# Side-chain replacements in a minibinder against a lamina-associated polypeptide 2 alpha domain

The target is the lamina-associated polypeptide 2 alpha C-terminal domain-containing protein from Micrurus.

Target sequence: MFPTLLDNQWASASASSAPTSYDKKFYNMAPEYEEYLNTHDVDDPVVALASSSQVHTDSDEALKPEEKRLEITLKRGHQANAWAIRTATSASFFNRASLRWLRQLKQSIPNSNLRAHRDMAKIKAAMEFSADATFNAVKFSARAMASQVAARRLLWLKHWQADIKNKWRLASAPIEKKEVIW

Starting binder, the first reference: MDERSKEYLAKLLDMIDKGESEEDIQDVHKEALQLFLGMFLVVILKAIRIGDAYADEIQALRNKVWDDFTEFMDIVTDRAIKQLKKELGIPN

Predicted structure:
């Protein structure tokens, strides 16, 4: 099953992978927290700079058809990372909650039950590792999302008459809540 | 515990007391869970921004979400056990 899933995805890199109804049912967050993960239009100040740099004889449209396709592809990667964050956040949260319940359960089991205490220690270690691993999965997915935002900003700034150092500085600027998440 | 969590708690307790279906109770429970998961995500994102998941401020925020969630679950569980005992005719 898992190797087949990877092979299918590799066979069609541009294929849509929109979330299923089951993904939404199990991994959605309250609406006010979805703003941290949603793809939004690129920052208005960046769009304004892109528009002001247009040459009279060029197309009035800010993005060419091939540039629009690239932006859509980056948005799809952003959405995939946002769902990875939702799932990893759920896993990390429940691993930590289960560790609290395991501590409570341990208190109700006699110390003379050596096998039960040994098994609980193994479960504790596995859950601690999984909680840390899933936290790091969120971290790496958030880095990927931030890179995808920066890449989209660079795409919109492509024709701005500034050196690459200034374009990169603007593209890598902090992500504001009302414009782009984080 | 924040006001929205308290509203979900009150709703769940009322549904349990009235003997509503487990499916309907689970649906409301899932909505409450989405709230706690969102609060936890915010703590994770702040920890990543600061670059120190073990800073005292981050641990305090994280512990509050877990403490509120476990309190929520304990209250719901205790009420569900009380209702089950009533349905089975078991003395309190």
């Amino acid at each position: 099953m898992f190797p087949t899933l990877l092979d299918n995805q590799w066979a069609s890199a541009s294929a849509s992978s929109a979330p299923t109804s089951y993904d939404k049912k199990f991994y959605n967050m309250a609406p006010e927290y979805e703003e941290y993960l949603n793809t939004h239009d690129v920052d208005d100040p960046v769009v304004a700079l892109a528009s002001s740099s247009q040459v009279h004889t060029d197309s009035d449209e800010a993005l060419k058809p091939e540039e629009k396709r690239l932006e859509i592809t980056l948005k799809r990667g952003h959405q995939a990372n946002a769902w990875a964050i939702r799932t990893a956040t759920s896993a990390s949260f429940f691993n930590r909650a289960s560790l609290r319940w395991l501590r409570q359960l341990k208190q109700s089991i006699p110390n003379s039950n050596l096998r039960a205490h040994r098994d609980m220690a193994k479960i504790k270690a596995a859950m601690e590792f999984s909680a840390d691993a899933t936290f790091n999965a969120v971290k790496f997915s958030a880095r990927a999302m931030a890179s995808q935002v920066a890449a989209r900003r660079l795409l919109w700034l492509k024709h701005w008459q500034a050196d690459i150092k200034n374009k990169w500085r603007l593209a890598s600027a902090p992500i504001e809540k009302k414009e782009v998440i984080w | 515990m924040d006001e929205r969590s308290k509203e979900y708690l009150a709703k769940l307790l009322d549904m349990i007391d009235k003997g509503e279906s487990e499916e309907d109770i689970q649906d409301v429970h899932k909505e409450a869970l989405q709230l706690f998961l969102g609060m936890f995500l915010v703590v994770i994102l702040k920890a990543i921004r600061i670059g120190d998941a073990y800073a005292d401020e981050i641990q305090a925020l994280r512990n509050k979400v877990w403490d509120d969630f476990t309190e929520f679950m304990d209250i719901v569980t205790d009420r569900a056990i009380k209702q089950l005992k009533k349905e089975l005719g078991i003395p309190n």

All structures and outcomes here are computed predictions, plausible but untested by experiment.

## Binder helix 2 and the target's aromatic residues

Q: How does a design with I48→G in binder helix 2 and V65→A in helix 3 compare with the reference?

A: It is expected to reduce affinity. In the reference, I48 rests against target F135, V138 and K139, while V65 only grazes target F93. The new design has no reliable pose. Glycine plausibly removes packing and loosens the helix, though the replacements cannot be judged separately.

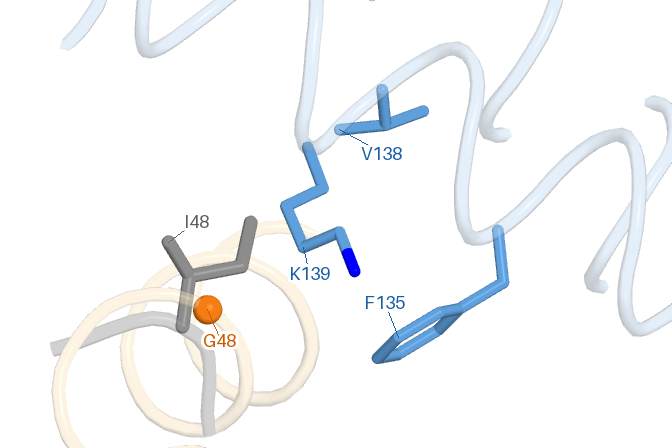
I48→G, with the old side chain gray, the new residue orange, and target F135, V138 and K139 blue. Here and below, any dashes link polar atoms that lie close in one sampled model; the text goes by what most predictions agree on, which may be fewer bonds.

Q: What follows from F40→Q and A47→Y, both in helix 2?

A: Predicted affinity falls, so the reference stays. F40 lies against target S92 and F93, and A47 against target F135. The new contacts are uncertain, but glutamine may be too polar for the first site, or tyrosine too bulky for the second.

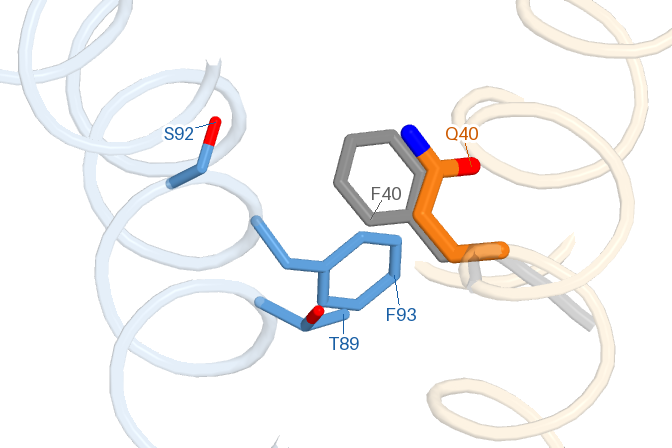
F40→Q beside target T89, S92 and F93.

Q: How do Q34→N and M39→Q in the same helix fare?

A: They are expected to leave affinity about the same, and neither is kept. The shorter N34 loses target N28 but retains packing with target M29 and a hydrogen bond to target A30. That bond joins two backbones, which may explain the tolerance. Either residue at position 39 merely brushes target Y33.

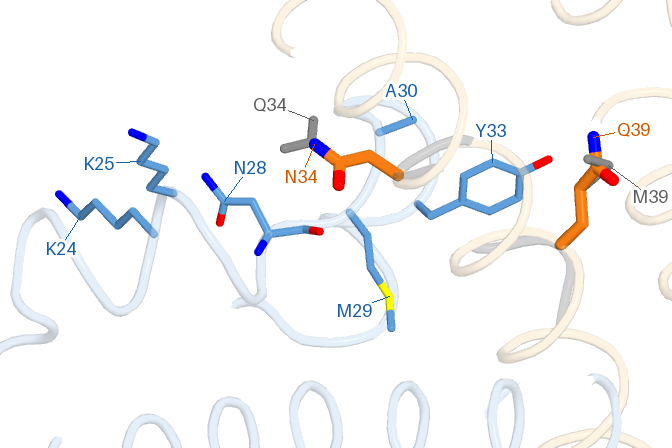
Q34→N and M39→Q near target N28, M29, A30 and Y33.

Q: What happens with the adjacent replacements F40→M and L41→Q?

A: This design is expected to reduce affinity sharply and is set aside. Binder L41 normally nestles against target M29 and L37. No dependable pose emerges, but putting an amide among those nonpolar groups while removing the neighboring aromatic ring could disrupt the middle of the interface.

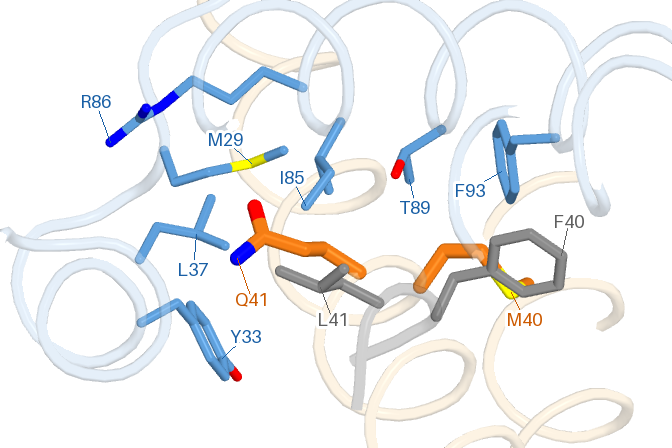
L41→Q and F40→M among target M29, L37, T89 and F93.

Q: What is the effect of two glutamates in helix 2, L33→E and I44→E?

A: Together they are expected to enhance affinity, and this design becomes the reference. E33 touches target F94 more lightly than leucine does, and E44 keeps target F135 but loses V138. Nearby, binder L37 gains target F94, binder F40 trades target S92 for T89, and binder L45 leaves target Y36. Neither glutamate forms a salt bridge with the target, and these mixed shifts do not clearly explain the gain.

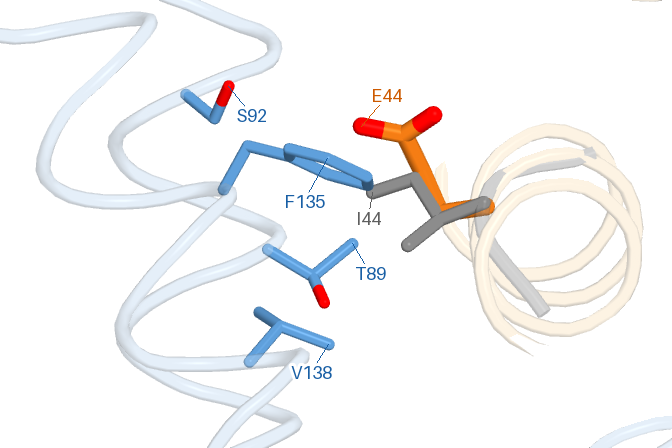
I44→E beside target T89, S92, F135 and V138.

## The middle of helix 2 and the flanking helices

Q: Does M39→D change anything?

A: Predicted affinity hardly moves, so methionine stays. M39 leans on target Y33 in this reference, whereas D39 hydrogen-bonds to it, as does binder R4. The new bonds may only offset the lost packing and the cost of drawing a carboxylate out of water.

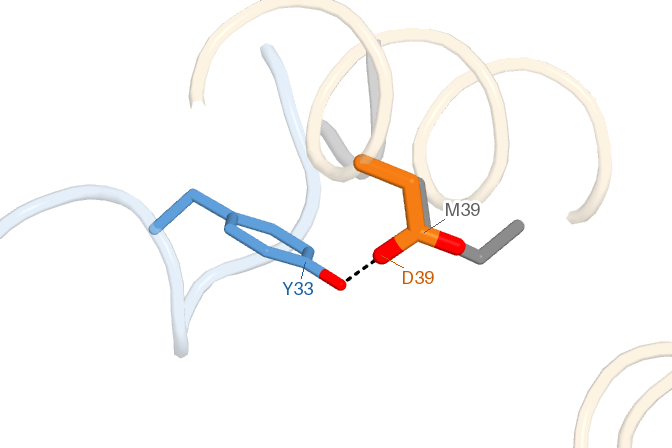
M39→D next to target Y33.

Q: How does L41→H fare alongside D74→I in helix 3?

A: A large drop in affinity is expected, and the reference stands. The design cannot be placed on the target with confidence. Histidine brings a polar ring to the site by target M29 and L37, and isoleucine cannot reproduce the hydrogen bond from D74 to target W101. Either could matter.

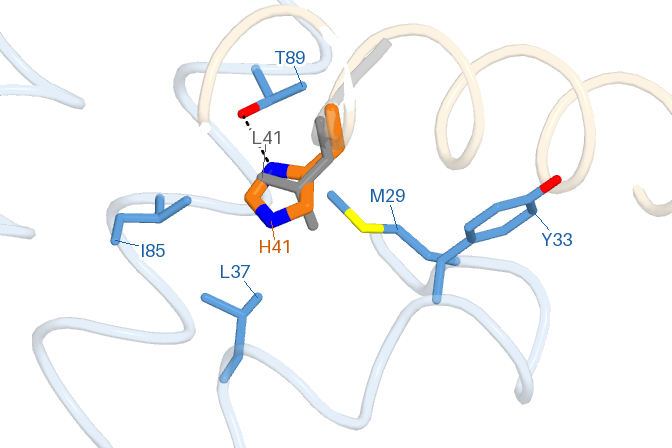
L41→H near target M29, Y33, L37, I85 and T89.

Q: What if L41→H is paired with D74→S?

A: This too is expected to reduce affinity greatly and is dropped. H41 still meets target M29 and L37, but S74 makes no lasting target contact, and binder L37 loses target M29. Histidine may suit this nonpolar patch poorly even when it fits. However, both histidine designs also remove D74, so the cause remains unresolved.

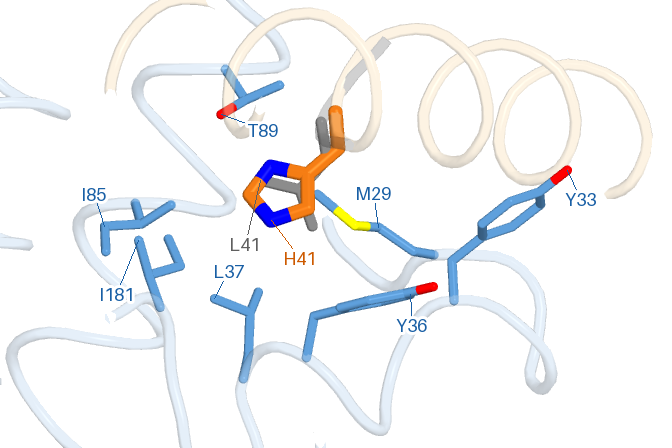
L41→H among target M29, Y36, L37 and I181.

Q: What comes of R4→M in binder helix 1 with L37→A in helix 2?

A: Lower affinity is predicted, and neither is retained. The salt bridge from R4 to target E32 gives way to a faint touch. Binder L37 fits against target M29, S90, F93 and F94, whereas alanine only skims target T89, S90 and F93. Lost charge pairing and lost packing may both contribute.

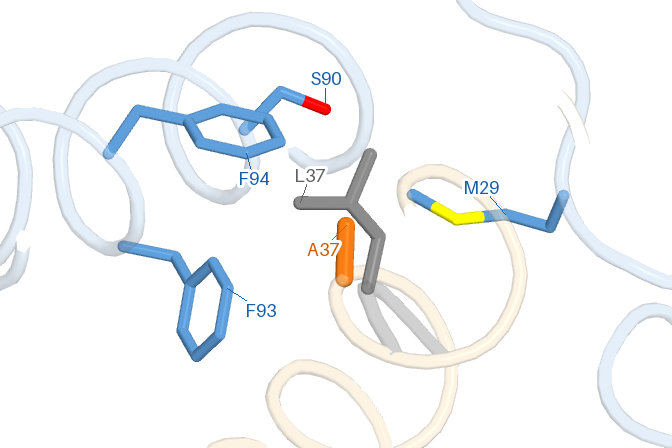
Binder L37→A facing target M29, S90, F93 and F94.

## Near the target's C-terminus

Q: What does R49→V, late in helix 2, do?

A: It is expected to leave affinity essentially unchanged, and arginine stays. R49 lies against target W182 and hydrogen-bonds to its backbone, while valine has no persistent partner. Binder K46 now reaches that tryptophan, so it may compensate, or the contact may simply be worth little.

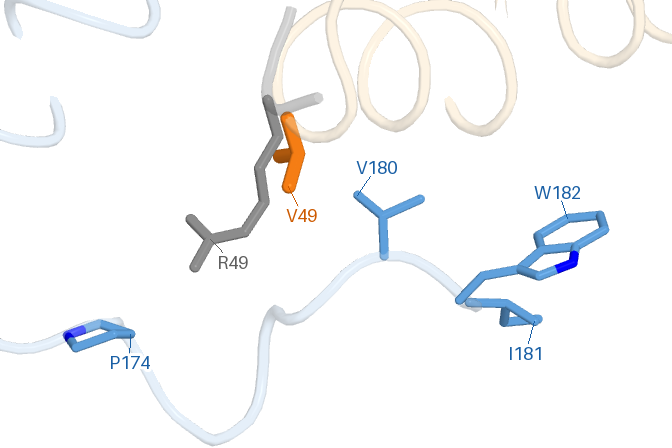
R49→V near target P174, V180, I181 and W182.

Q: How does a design with R4→Y and, in helix 2, K46→F compare?

A: Modelled affinity falls steeply, leaving the reference in place. Tyrosine cannot make the salt bridge that R4 forms with target E32, and phenylalanine replaces a lysine that scarcely reaches target I181. Both designs lacking R4 fare worse, which suggests its charge matters, but each has a second replacement, and this one gives no trustworthy pose.

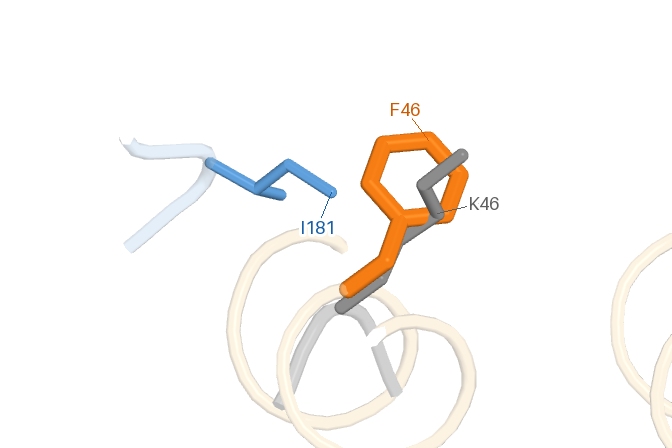
K46→F beside target I181.

## Along the contact face of helix 2

Q: What results from K30→R and L37→V in the binder?

A: The pair is expected to enhance affinity and is carried into a new reference. K30 only grazes target F26, but R30 lies along target K25 and F26, despite sharing the lysine's positive charge. V37 keeps target S90, F93 and F94 and exchanges M29 for T89. Binder Q34 also gains a hydrogen bond to the backbone of target K25. Valine may let the helix settle while preserving packing that alanine loses, though arginine could equally account for the gain.

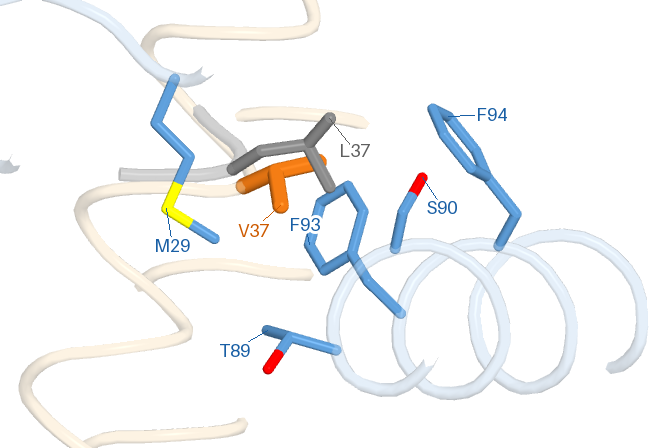
Binder L37→V among target M29, T89, S90, F93 and F94.

Q: What about E33→D with L45→P?

A: These are expected to reduce affinity severely and are not kept. In the reference, E33 contacts target F94 and L45 contacts target Y36; the new pose is uncertain. Proline lacks the backbone NH used in helical hydrogen bonding, making distortion a likely cause, although the shorter aspartate may contribute.

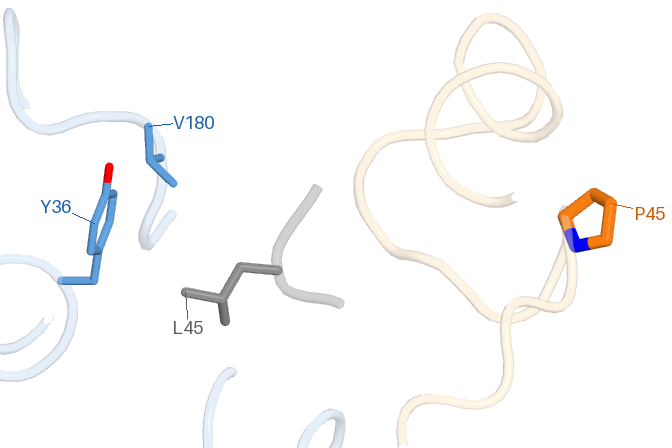
L45→P, overlaid on the reference's pose, with target Y36 and V180.

Q: How does E44→A fare by itself?

A: Predicted affinity declines, so glutamate stays. Alanine still touches target F135, but the hydrogen bond between binder Y54 and target D132 disappears. The longer, charged side chain may help indirectly by maintaining the local arrangement.

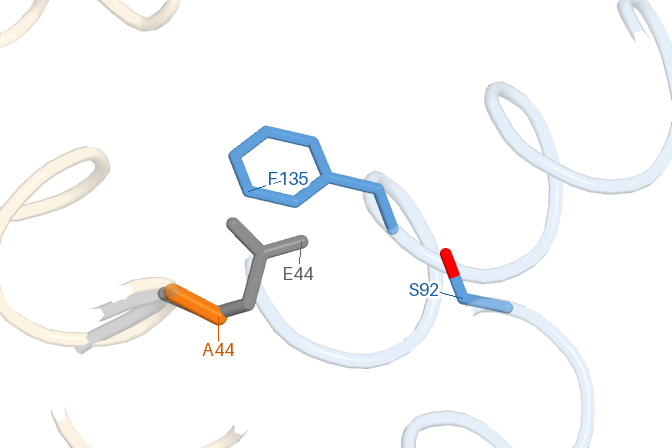
E44→A beside target S92 and F135.

## Binder helix 3

Q: What is the outcome of W66→M?

A: This replacement is expected to enhance affinity and joins the reference. Methionine retains the tryptophan's contacts with target F93, R96 and R100 and adds A97. Binder F40 also reaches target R96. A flexible chain probably fits here better than a broad, rigid ring, even though binder V37 and V65 lose some packing and binder R62 approaches the like-charged target R96.

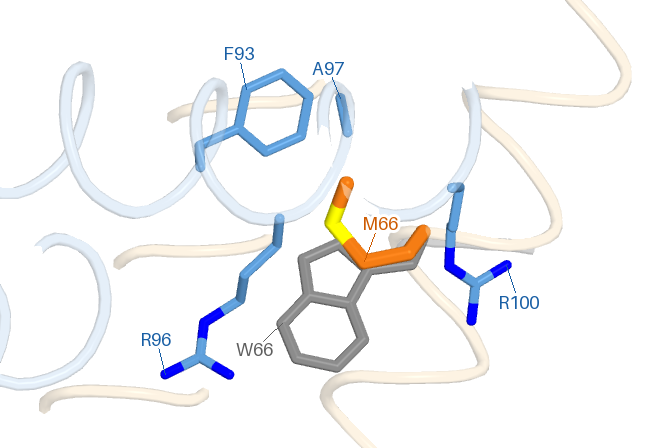
W66→M against target F93, R96, A97 and R100.

## The whole interface

The best design carries K30→R, L33→E, L37→V, I44→E and W66→M. Its interface is confidently modelled, and its predicted affinity is far above that of the start.

Final sequence: MDERSKEYLAKLLDMIDKGESEEDIQDVHREAEQLFVGMFLVVELKAIRIGDAYADEIQALRNKVMDDFTEFMDIVTDRAIKQLKKELGIPN

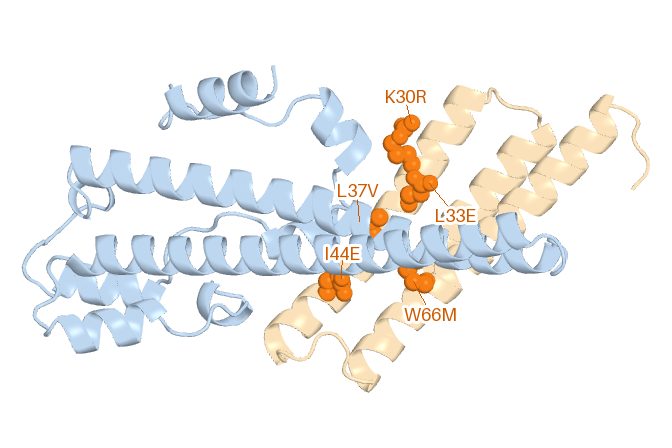
The final complex, with the target pale blue, the binder pale orange, and side chains differing from the start as orange spheres.

The predictions favor an intact helix 2 with a nonpolar face: binder V37 and F40 by target F93, binder L41 by target M29 and L37, binder L45 by target Y36, and binder I48 by target F135. Around that face, they favor binder R30, E33 and E44, with R4 paired to target E32 and a flexible methionine at position 66. Binder positions 34, 39 and 49 tolerate the replacements tried.

They disfavor glycine or proline in helix 2, alanine at 37 or 44, polar residues at 41, and loss of the ring at 40 or the charge at 4 or 74. Among these preferences, only those at 44 and 66 rest on single replacements; the rest are inferred from pairs.